The target was the toxin YoeB from a Candidatus Uhrbacteria bacterium: MPPEILRITEKKHIIPYLEARQLMQQYEKVKAQLLSGDTFRTSFKELNPQNSGIWSFRINKQFRAHSIFNGNTLRVYKIDNHQ

The starting binder was a 123-residue nanobody: QVQLVESGGGLVQAGGSLRLSCTASGRTFDIDALAWFRQAPGKERDRVSAIAWDGGGTWYHDSVKGRFTISRDNAKNTVYLQMNSLKPEDTAVYYCAAYDTGGTGPYGITIYWGQGTQVTVSS

Here is the predicted structure of the unmutated complex.
Amino acid sequence: MPPEILRITEKKHIIPYLEARQLMQQYEKVKAQLLSGDTFRTSFKELNPQNSGIWSFRINKQFRAHSIFNGNTLRVYKIDNHQ
Amino acid sequence: QVQLVESGGGLVQAGGSLRLSCTASGRTFDIDALAWFRQAPGKERDRVSAIAWDGGGTWYHDSVKGRFTISRDNAKNTVYLQMNSLKPEDTAVYYCAAYDTGGTGPYGITIYWGQGTQVTVSS
Repeated sequence: MPPEILRITEKKHIIPYLEARQLMQQYEKVKAQLLSGDTFRTSFKELNPQNSGIWSFRINKQFRAHSIFNGNTLRVYKIDNHQ
Repeated sequence: QVQLVESGGGLVQAGGSLRLSCTASGRTFDIDALAWFRQAPGKERDRVSAIAWDGGGTWYHDSVKGRFTISRDNAKNTVYLQMNSLKPEDTAVYYCAAYDTGGTGPYGITIYWGQGTQVTVSS
């Protein structure tokens, strides 16, 4: 079970990256879903190794965000282009 | 490269306390978090506690919450794990881990591991 997400923050380059690709509206929607506790529709999953605190979630069918969970704060450090 | 050195392990009676230290050296510029993992005989390595490098938060596994406290001293590049009210179930090799988000590893992250320090809690 993931910890409750009380806050989502981003590393410095993340927002400019999303803006350049016109992803901000989709990203903001996914953040709202995560903050409301919806881990299913966002495909929110922990990556290896087990219990690492490294979590991934879907922005859309092409892009995913990778993040580190520290306490109740989820810090996004990379946007991955799956296509 | 990041090198991690743990210390502070040992033998202690149940109910006792130990303080583990982990000192990081090398290229620590992109380290985003440090964590303590532990591995008991016959089990997989499991994350016990973590702390954000910039002081943005701490995390504890439910099995140690209220008994263990993670802290850091940025001037010494050192993270501590204060372990109180120790139980035989806490017996394990404890590993320090550093999360490098500037690396080329899977998902754009590299985890550096220390050598481990043995903690043994006798009943």

The site comprised target strands bearing Ile54, His66, Ile68 to Asn70, Arg75, Tyr77 and Lys78, bordered by loop residues including Lys11 and Leu47 to Gly53. The nanobody engaged it through all three CDR loops and framework residues Asp46 and Arg47. Numbering is sequential along each chain and follows no antibody scheme.

All structures and effects on binding were computed, not measured in a laboratory. Each variant introduced swaps into the working design, the best binder up to that point, and was compared with it.

## Variant 1: D32E+T101M

Before D32E+T101M, Asp32 in CDR1 formed a salt bridge with target Arg75, while Thr101 in CDR3 hydrogen-bonded to target Lys11 and rested on Tyr77. The swaps left the nanobody a far weaker predicted binder. It could not be placed on the target with confidence, so no contacts were available to explain the loss.

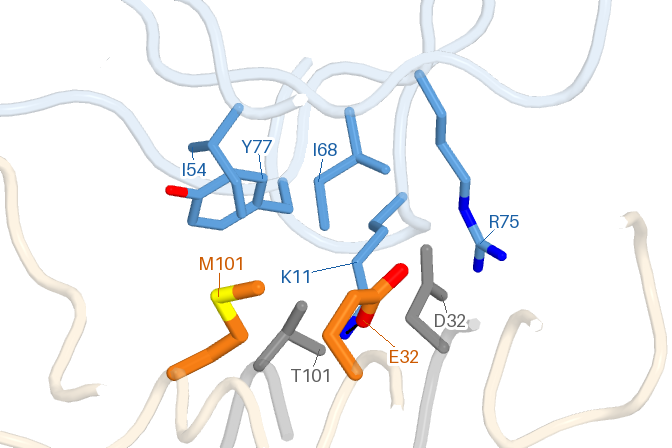
D32E+T101M near target Lys11, Arg75 and Tyr77, with old side chains gray, new ones orange and target residues blue. Only one of the repeated predictions is pictured each time, with dashes for its possible hydrogen bonds; the text follows the consensus of the predictions, so the two can differ.

## Variant 2: D32E+A33Q

D32E+A33Q lengthened the acid paired with target Arg75 and replaced neighboring Ala33, which only grazed target Asn70. What the pair did to predicted binding was strengthen it greatly, and this became the working design.

Glu32 kept the salt bridge and reached target Ile68, which binder Tyr99 and Ile109 released. Gln33 hydrogen-bonded to target Asn70 and the Phe69 backbone. The longer side chains probably fastened CDR1 to this strand.

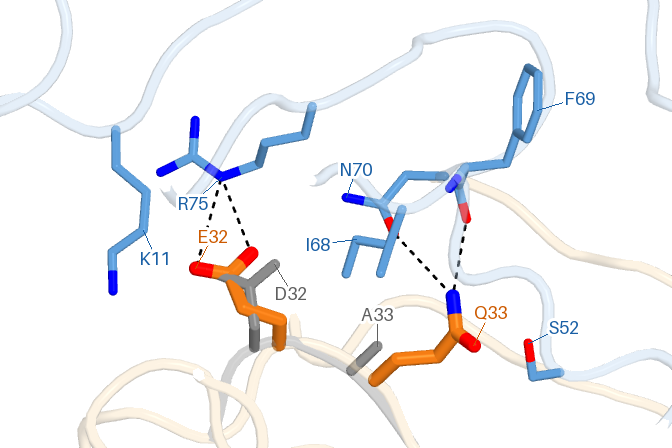
D32E+A33Q with target Ile68, Phe69, Asn70 and Arg75.

## Variant 3: Y107W+G108T+I109V

Y107W+G108T+I109V altered a stretch of CDR3. Tyr107 had lain against target Leu47 and His66, its backbone bonded to Tyr77. Gly108 had skimmed target Tyr77 and Lys78, and Ile109 had covered target Ile54 and Tyr77. Predicted affinity after the swaps was sharply reduced.

Val109 kept its partners and Thr108 made only glancing contact, but Trp107 gave up the tyrosine's interactions and merely brushed target Lys78. The larger ring may not have fitted.

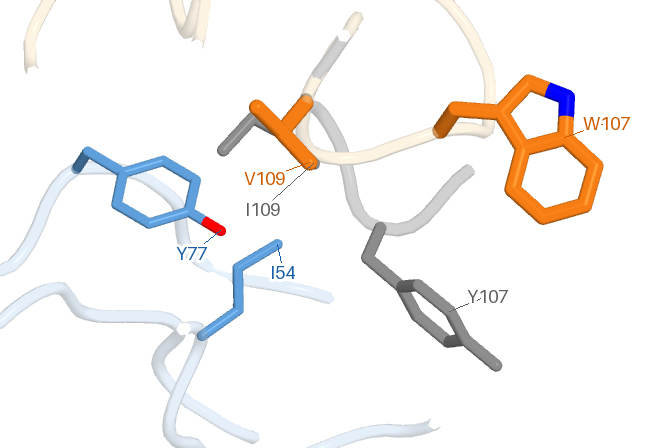
Y107W+I109V with target Ile54 and Tyr77, the old binder superposed on the new pose.

## Variant 4: T101L

T101L removed the hydroxyl bonded to target Lys11 from a residue that also touched target Tyr77. Modelled binding strength seemed level with the working design, which was retained. Leu101 still met target Tyr77, and binder Gln33 and Tyr99 gained contact with target Ile68. Either the hydrogen bond contributed little or the added packing offset its loss.

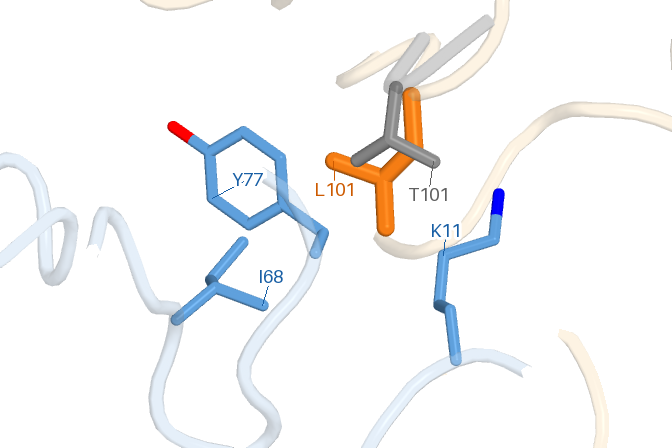
T101L with target Lys11, Ile68 and Tyr77.

## Variant 5: E32D+Y107N

E32D+Y107N shortened the acid touching target Ile68 and Arg75 and removed the ring beside target Leu47 and His66. The predicted outcome, relative to the working design, was a loss.

Asp32 held the salt bridge but left target Ile68, and binder Phe37 left target Pro49. Asn107 touched target Leu47, bonded to the Asn48 backbone, and used its own backbone to bond to His66 and Tyr77. Lost packing may have mattered, but neither swap was isolated.

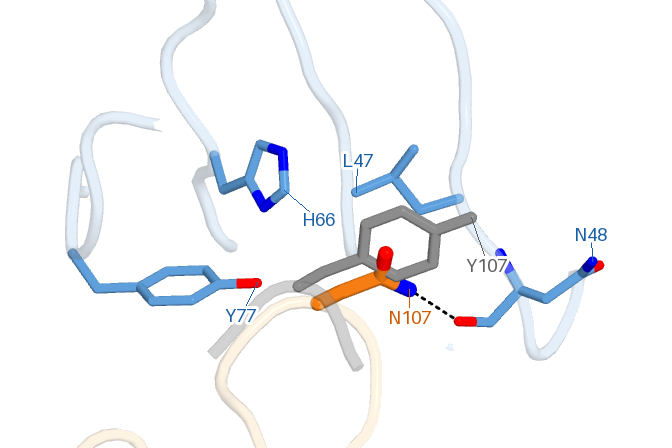
Y107N with target Leu47, Asn48, His66 and Tyr77.

## Variant 6: G102D

G102D placed an acid at a CDR3 glycine that scarcely reached target Lys11. It left the nanobody a stronger predicted binder and was carried forward.

Asp102 also made only marginal contact with that lysine. Among mixed changes elsewhere, binder Tyr107 gained a hydrogen bond to the target's Asn48 backbone. Attraction between opposite charges, which needs no close contact, was a plausible reason for the gain.

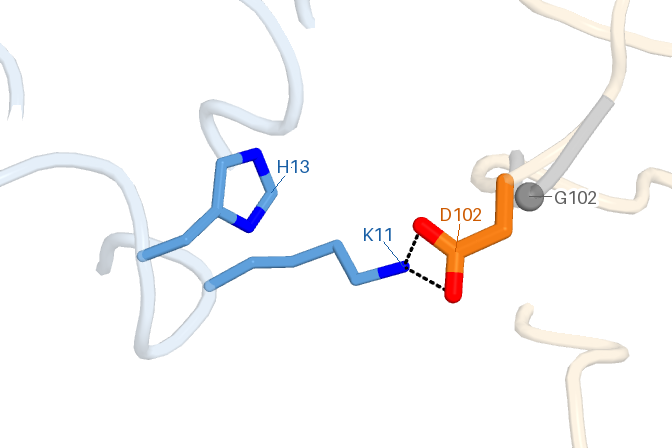
G102D with target Lys11 and His13.

## Variant 7: W59F+Y107N

W59F+Y107N shrank Trp59 in CDR2, which leaned on target Pro3, and Tyr107, which now contacted target Leu47, Asn48, Ile54, His66 and Tyr77. The computed effect on binding was to weaken it.

Phe59 found no stable partner. Asn107 stayed on target Leu47, His66 and Tyr77 but lost Ile54 and Asn48. Removing aromatic surface in both places may have been costly.

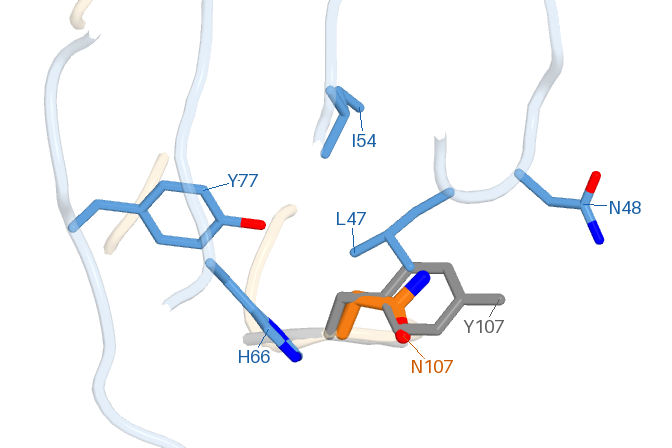
Y107N amid target Leu47, Asn48, Ile54, His66 and Tyr77.

## Variant 8: E32Y+G57P

E32Y+G57P replaced the acid bridging to target Arg75 and a CDR2 glycine lying lightly against target Asn70 and Gly71. Expected affinity afterward was greatly reduced.

Tyr32 lay against target Ile68, Asn70 and Arg75, while Pro57 displaced binder Ala52 as a packing partner of Asn70 and bonded to it through the backbone. Packing probably could not replace the salt bridge, though proline may also have strained CDR2.

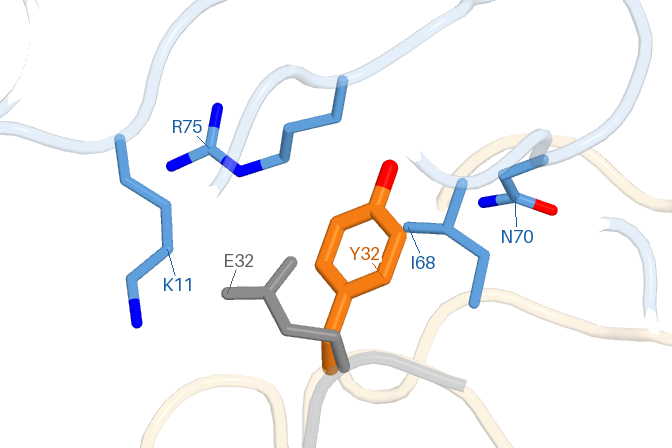
E32Y with target Ile68, Asn70 and Arg75.

## Variant 9: Q33P+D102N+I109W

Q33P+D102N+I109W changed the glutamine bonded to target Phe69 and Asn70, the acid near Lys11, and the isoleucine over Ile54 and Tyr77. Predicted binding strength seemed far lower than for the working design.

Pro33 touched target Ile68 and Asn70 without hydrogen bonding, Asn102 bonded to target Lys11, and Trp109 added target Pro49. Losing the glutamine's bonds or the negative charge could have been responsible, as could the tryptophan's bulk.

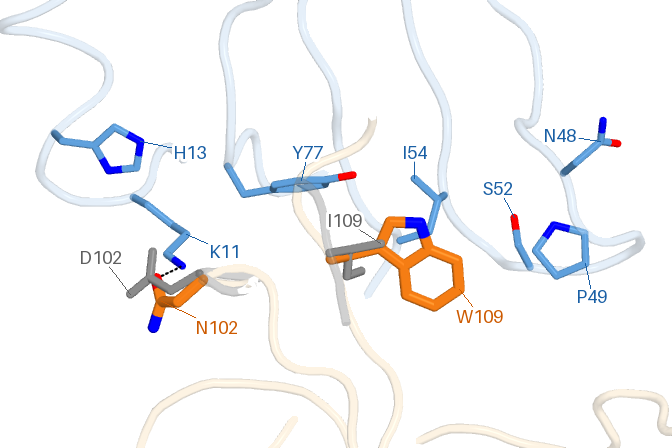
D102N+I109W with target Lys11, Pro49, Ile54 and Tyr77.

## Variant 10: Q33R+D102N+G108A

Q33R+D102N+G108A again replaced the partners of target Phe69, Asn70 and Lys11, along with the glycine beside target Tyr77 and Lys78. Against the working design, the computed outcome was a large loss. No reliable arrangement of the complex emerged. Making the binder more positive may have been unfavorable at a site bearing lysines and arginine.

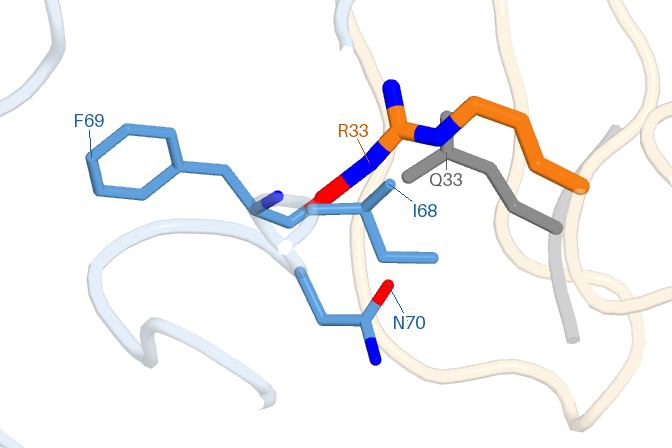
Q33R with target Ile68, Phe69 and Asn70.

## Variant 11: G57R+G108T

G57R+G108T added side chains to glycines that lightly touched the target, the first at Asn70 and Gly71, the second at Tyr77 and Lys78. The swaps left a much weaker binder in the prediction.

Arg57 hydrogen-bonded to target Thr73 but approached the positive Arg7, while Thr108 gained nothing. Repulsion or lost glycine flexibility may have outweighed a new salt bridge from binder Glu32 to target Lys11.

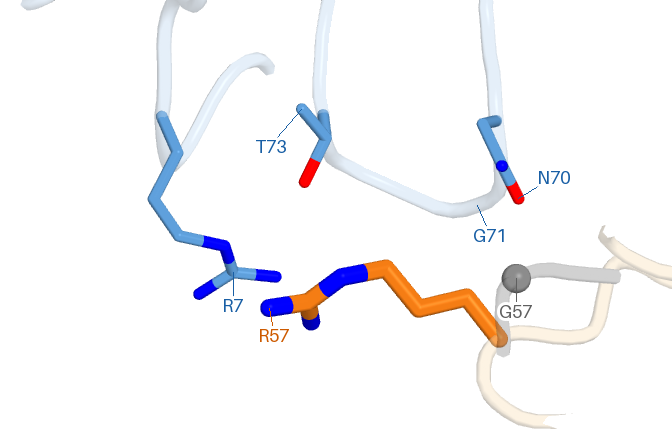
G57R with target Arg7, Asn70, Gly71 and Thr73.

## Variant 12: W59Y

W59Y exchanged the indole resting on target Pro3 for a phenol. What this did to modelled binding was leave it about as it was, and Trp59 was kept. Tyr59 hydrogen-bonded to target Asn51 instead, suggesting a roughly even trade of nonpolar contact for polar.

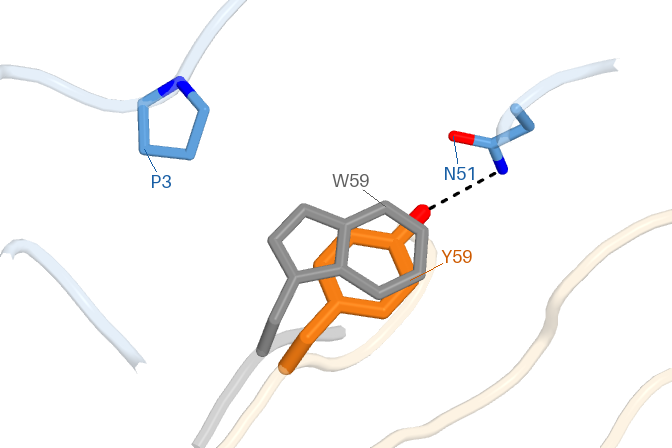
W59Y with target Pro3 and Asn51.

## Variant 13: E32D

E32D alone shortened the glutamate that lay against target Arg75 and paired with its charge. Predicted affinity was essentially unchanged, and Glu32 stayed. Asp32 preserved the salt bridge, so charge appeared to matter more than length. By inference, Gln33 was the likelier source of the gain in variant 2.

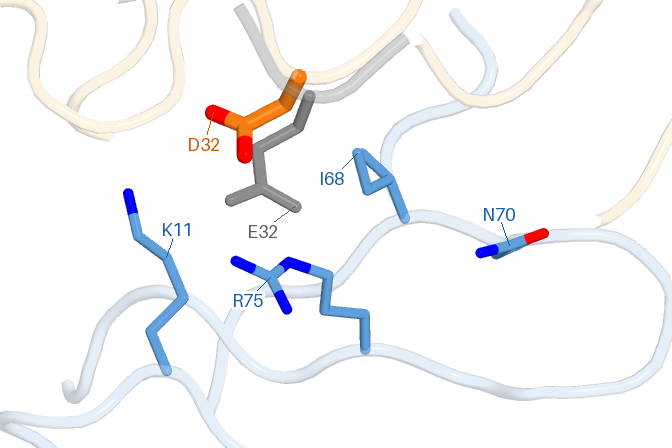
E32D with target Lys11, Ile68, Asn70 and Arg75.

## Variant 14: E32D+I109L

E32D+I109L combined the same shortening opposite target Arg75 with an isomer of the isoleucine on target Ile54 and Tyr77. Computed binding strength seemed level with the working design, and neither swap was adopted. Asp32 kept the bridge and touched target Ile68. Leu109 retained the isoleucine's partners, suggesting that this patch tolerated different aliphatic shapes.

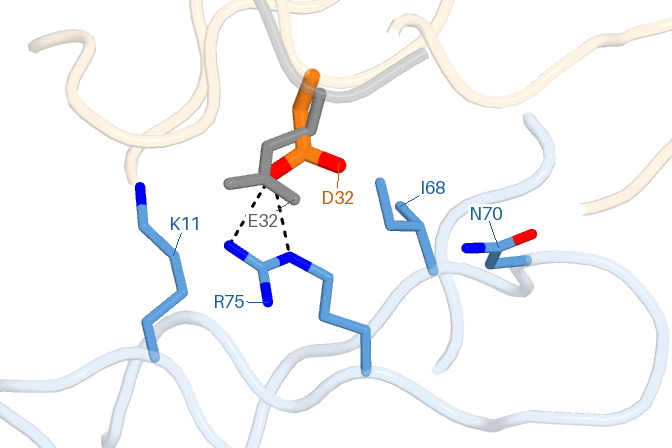
E32D beside target Ile68, Asn70 and Arg75.

## Variant 15: A52T+Y107F+G108R

A52T+Y107F+G108R enlarged the CDR2 alanine on target Asn70, removed the hydroxyl bonded to the target's Asn48 backbone, and replaced the glycine near target Lys78. The predicted outcome was a heavy loss relative to the working design.

Thr52 kept its contact, and Phe107 stayed on target Leu47 and His66 while losing Asn48 and Ile54. Arg108 pressed against target Lys78, making charge repulsion a likely contributor.

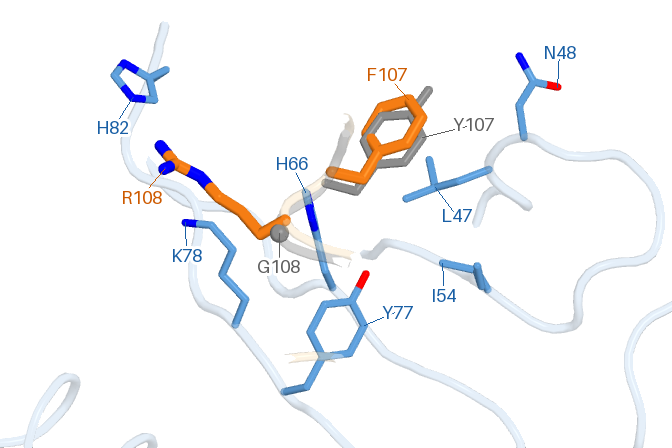
Y107F+G108R with target Leu47, Asn48, His66, Tyr77 and Lys78.

## Variant 16: G57Y

G57Y put a ring on the glycine that skirted target Asn70 and Gly71. It left the nanobody a weaker predicted binder. Tyr57 settled against both residues, but binder Ala52 lost target Asn70 and binder Tyr107 lost its bond to target Asn48. The added bulk may have shifted how the nanobody sat.

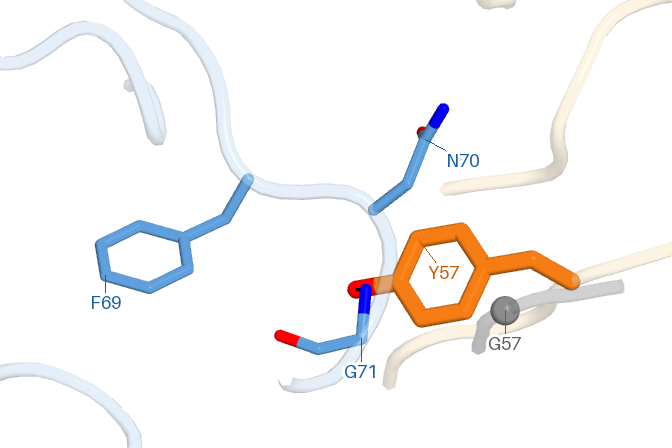
G57Y with target Phe69, Asn70 and Gly71.

## Variant 17: G57Q+T58Q

G57Q+T58Q replaced that glycine and adjacent Thr58, by then only loosely touching target Gly71. The expected effect on binding was to weaken it.

Gln57 hydrogen-bonded to target Arg7 and Thr73 and lay against Asn70, while Gln58 remained peripheral. These contacts did not explain the loss, though the loop may have needed a backbone shape favored by glycine.

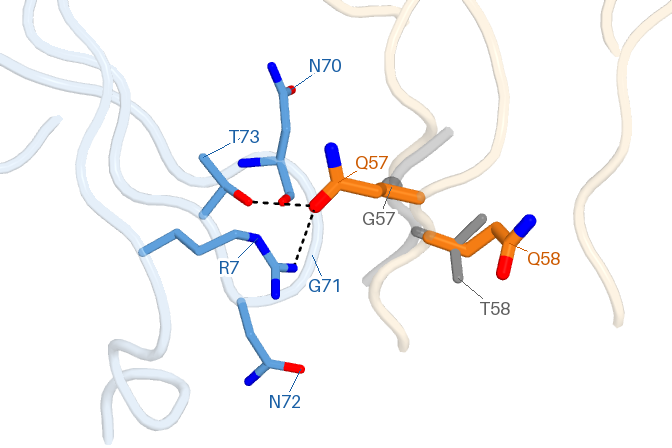
G57Q+T58Q with target Arg7, Asn70, Gly71 and Thr73.

## Variant 18: D30G+Y107N+I109M

D30G+Y107N+I109M changed Asp30 in CDR1, which had no lasting target contact, and two CDR3 residues. Tyr107 had engaged target Leu47, Asn48, Ile54, His66 and Tyr77, and Ile109 had covered target Ile54 and Tyr77. Predicted affinity was improved, and all three swaps were kept.

Gly30 stayed clear of the target, and Met109 inherited the isoleucine's partners. Asn107 rested on target Leu47 and His66, its backbone bonded to His66 and Tyr77. Because Y107N had also appeared in losing variants, methionine's adaptability or a freer CDR1 may have helped, but the contacts did not settle this.

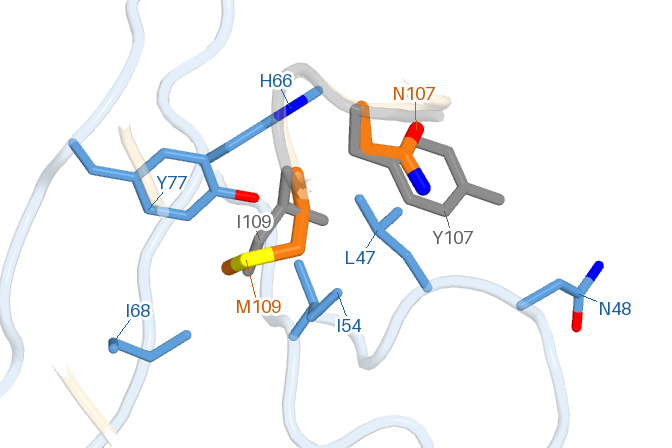
Y107N+I109M with target Leu47, Ile54, His66 and Tyr77.

## Final design and target preferences

Variant 18 was the best overall, carrying D30G+D32E+A33Q+G102D+Y107N+I109M. Its interface was confidently modelled, and its predicted binding was far stronger than at the start.

Its sequence was: QVQLVESGGGLVQAGGSLRLSCTASGRTFGIEQLAWFRQAPGKERDRVSAIAWDGGGTWYHDSVKGRFTISRDNAKNTVYLQMNSLKPEDTAVYYCAAYDTDGTGPNGMTIYWGQGTQVTVSS

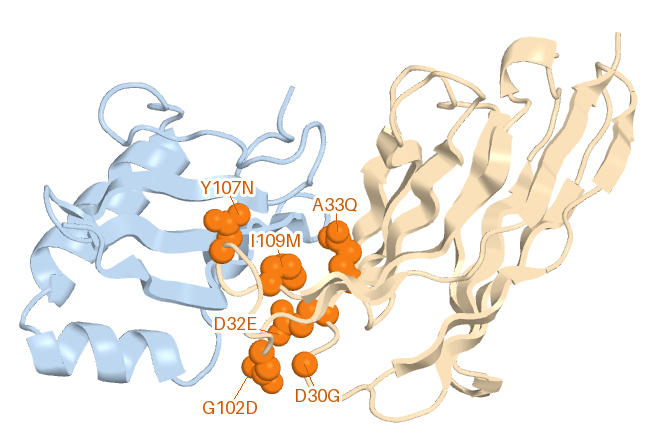
The final complex, with the target pale blue, the binder pale orange and side chains differing from the start shown as orange spheres.

The predictions favored acids facing the target's basic residues: glutamate or aspartate at binder position 32 for Arg75, and aspartate at 102, which formed a salt bridge with Lys11 in the final complex. They also favored glutamine at 33, bonded to the target's Phe69 backbone, and a medium-sized hydrophobic residue at 109 over target Ile54 and Tyr77. Position 107 met target Leu47, His66 and Tyr77 with tyrosine or, depending on the accompanying swaps, asparagine. Binder Asp46 and Arg47 on target Asn51, Ala52 on target Asn70, Tyr99 on target Ser52 and Ile54, and Thr101 on target Lys11 and Tyr77 supported these contacts.

The predictions disfavored every variant that replaced binder Gly57 or Gly108, although Gly108 was never changed alone. Variants with arginine near target Arg7 or Lys78, tryptophan at binder position 107 or 109, or no acid at 32 also fared poorly, always alongside other swaps. Overall, the models preferred complementary charge and compact loops to added bulk.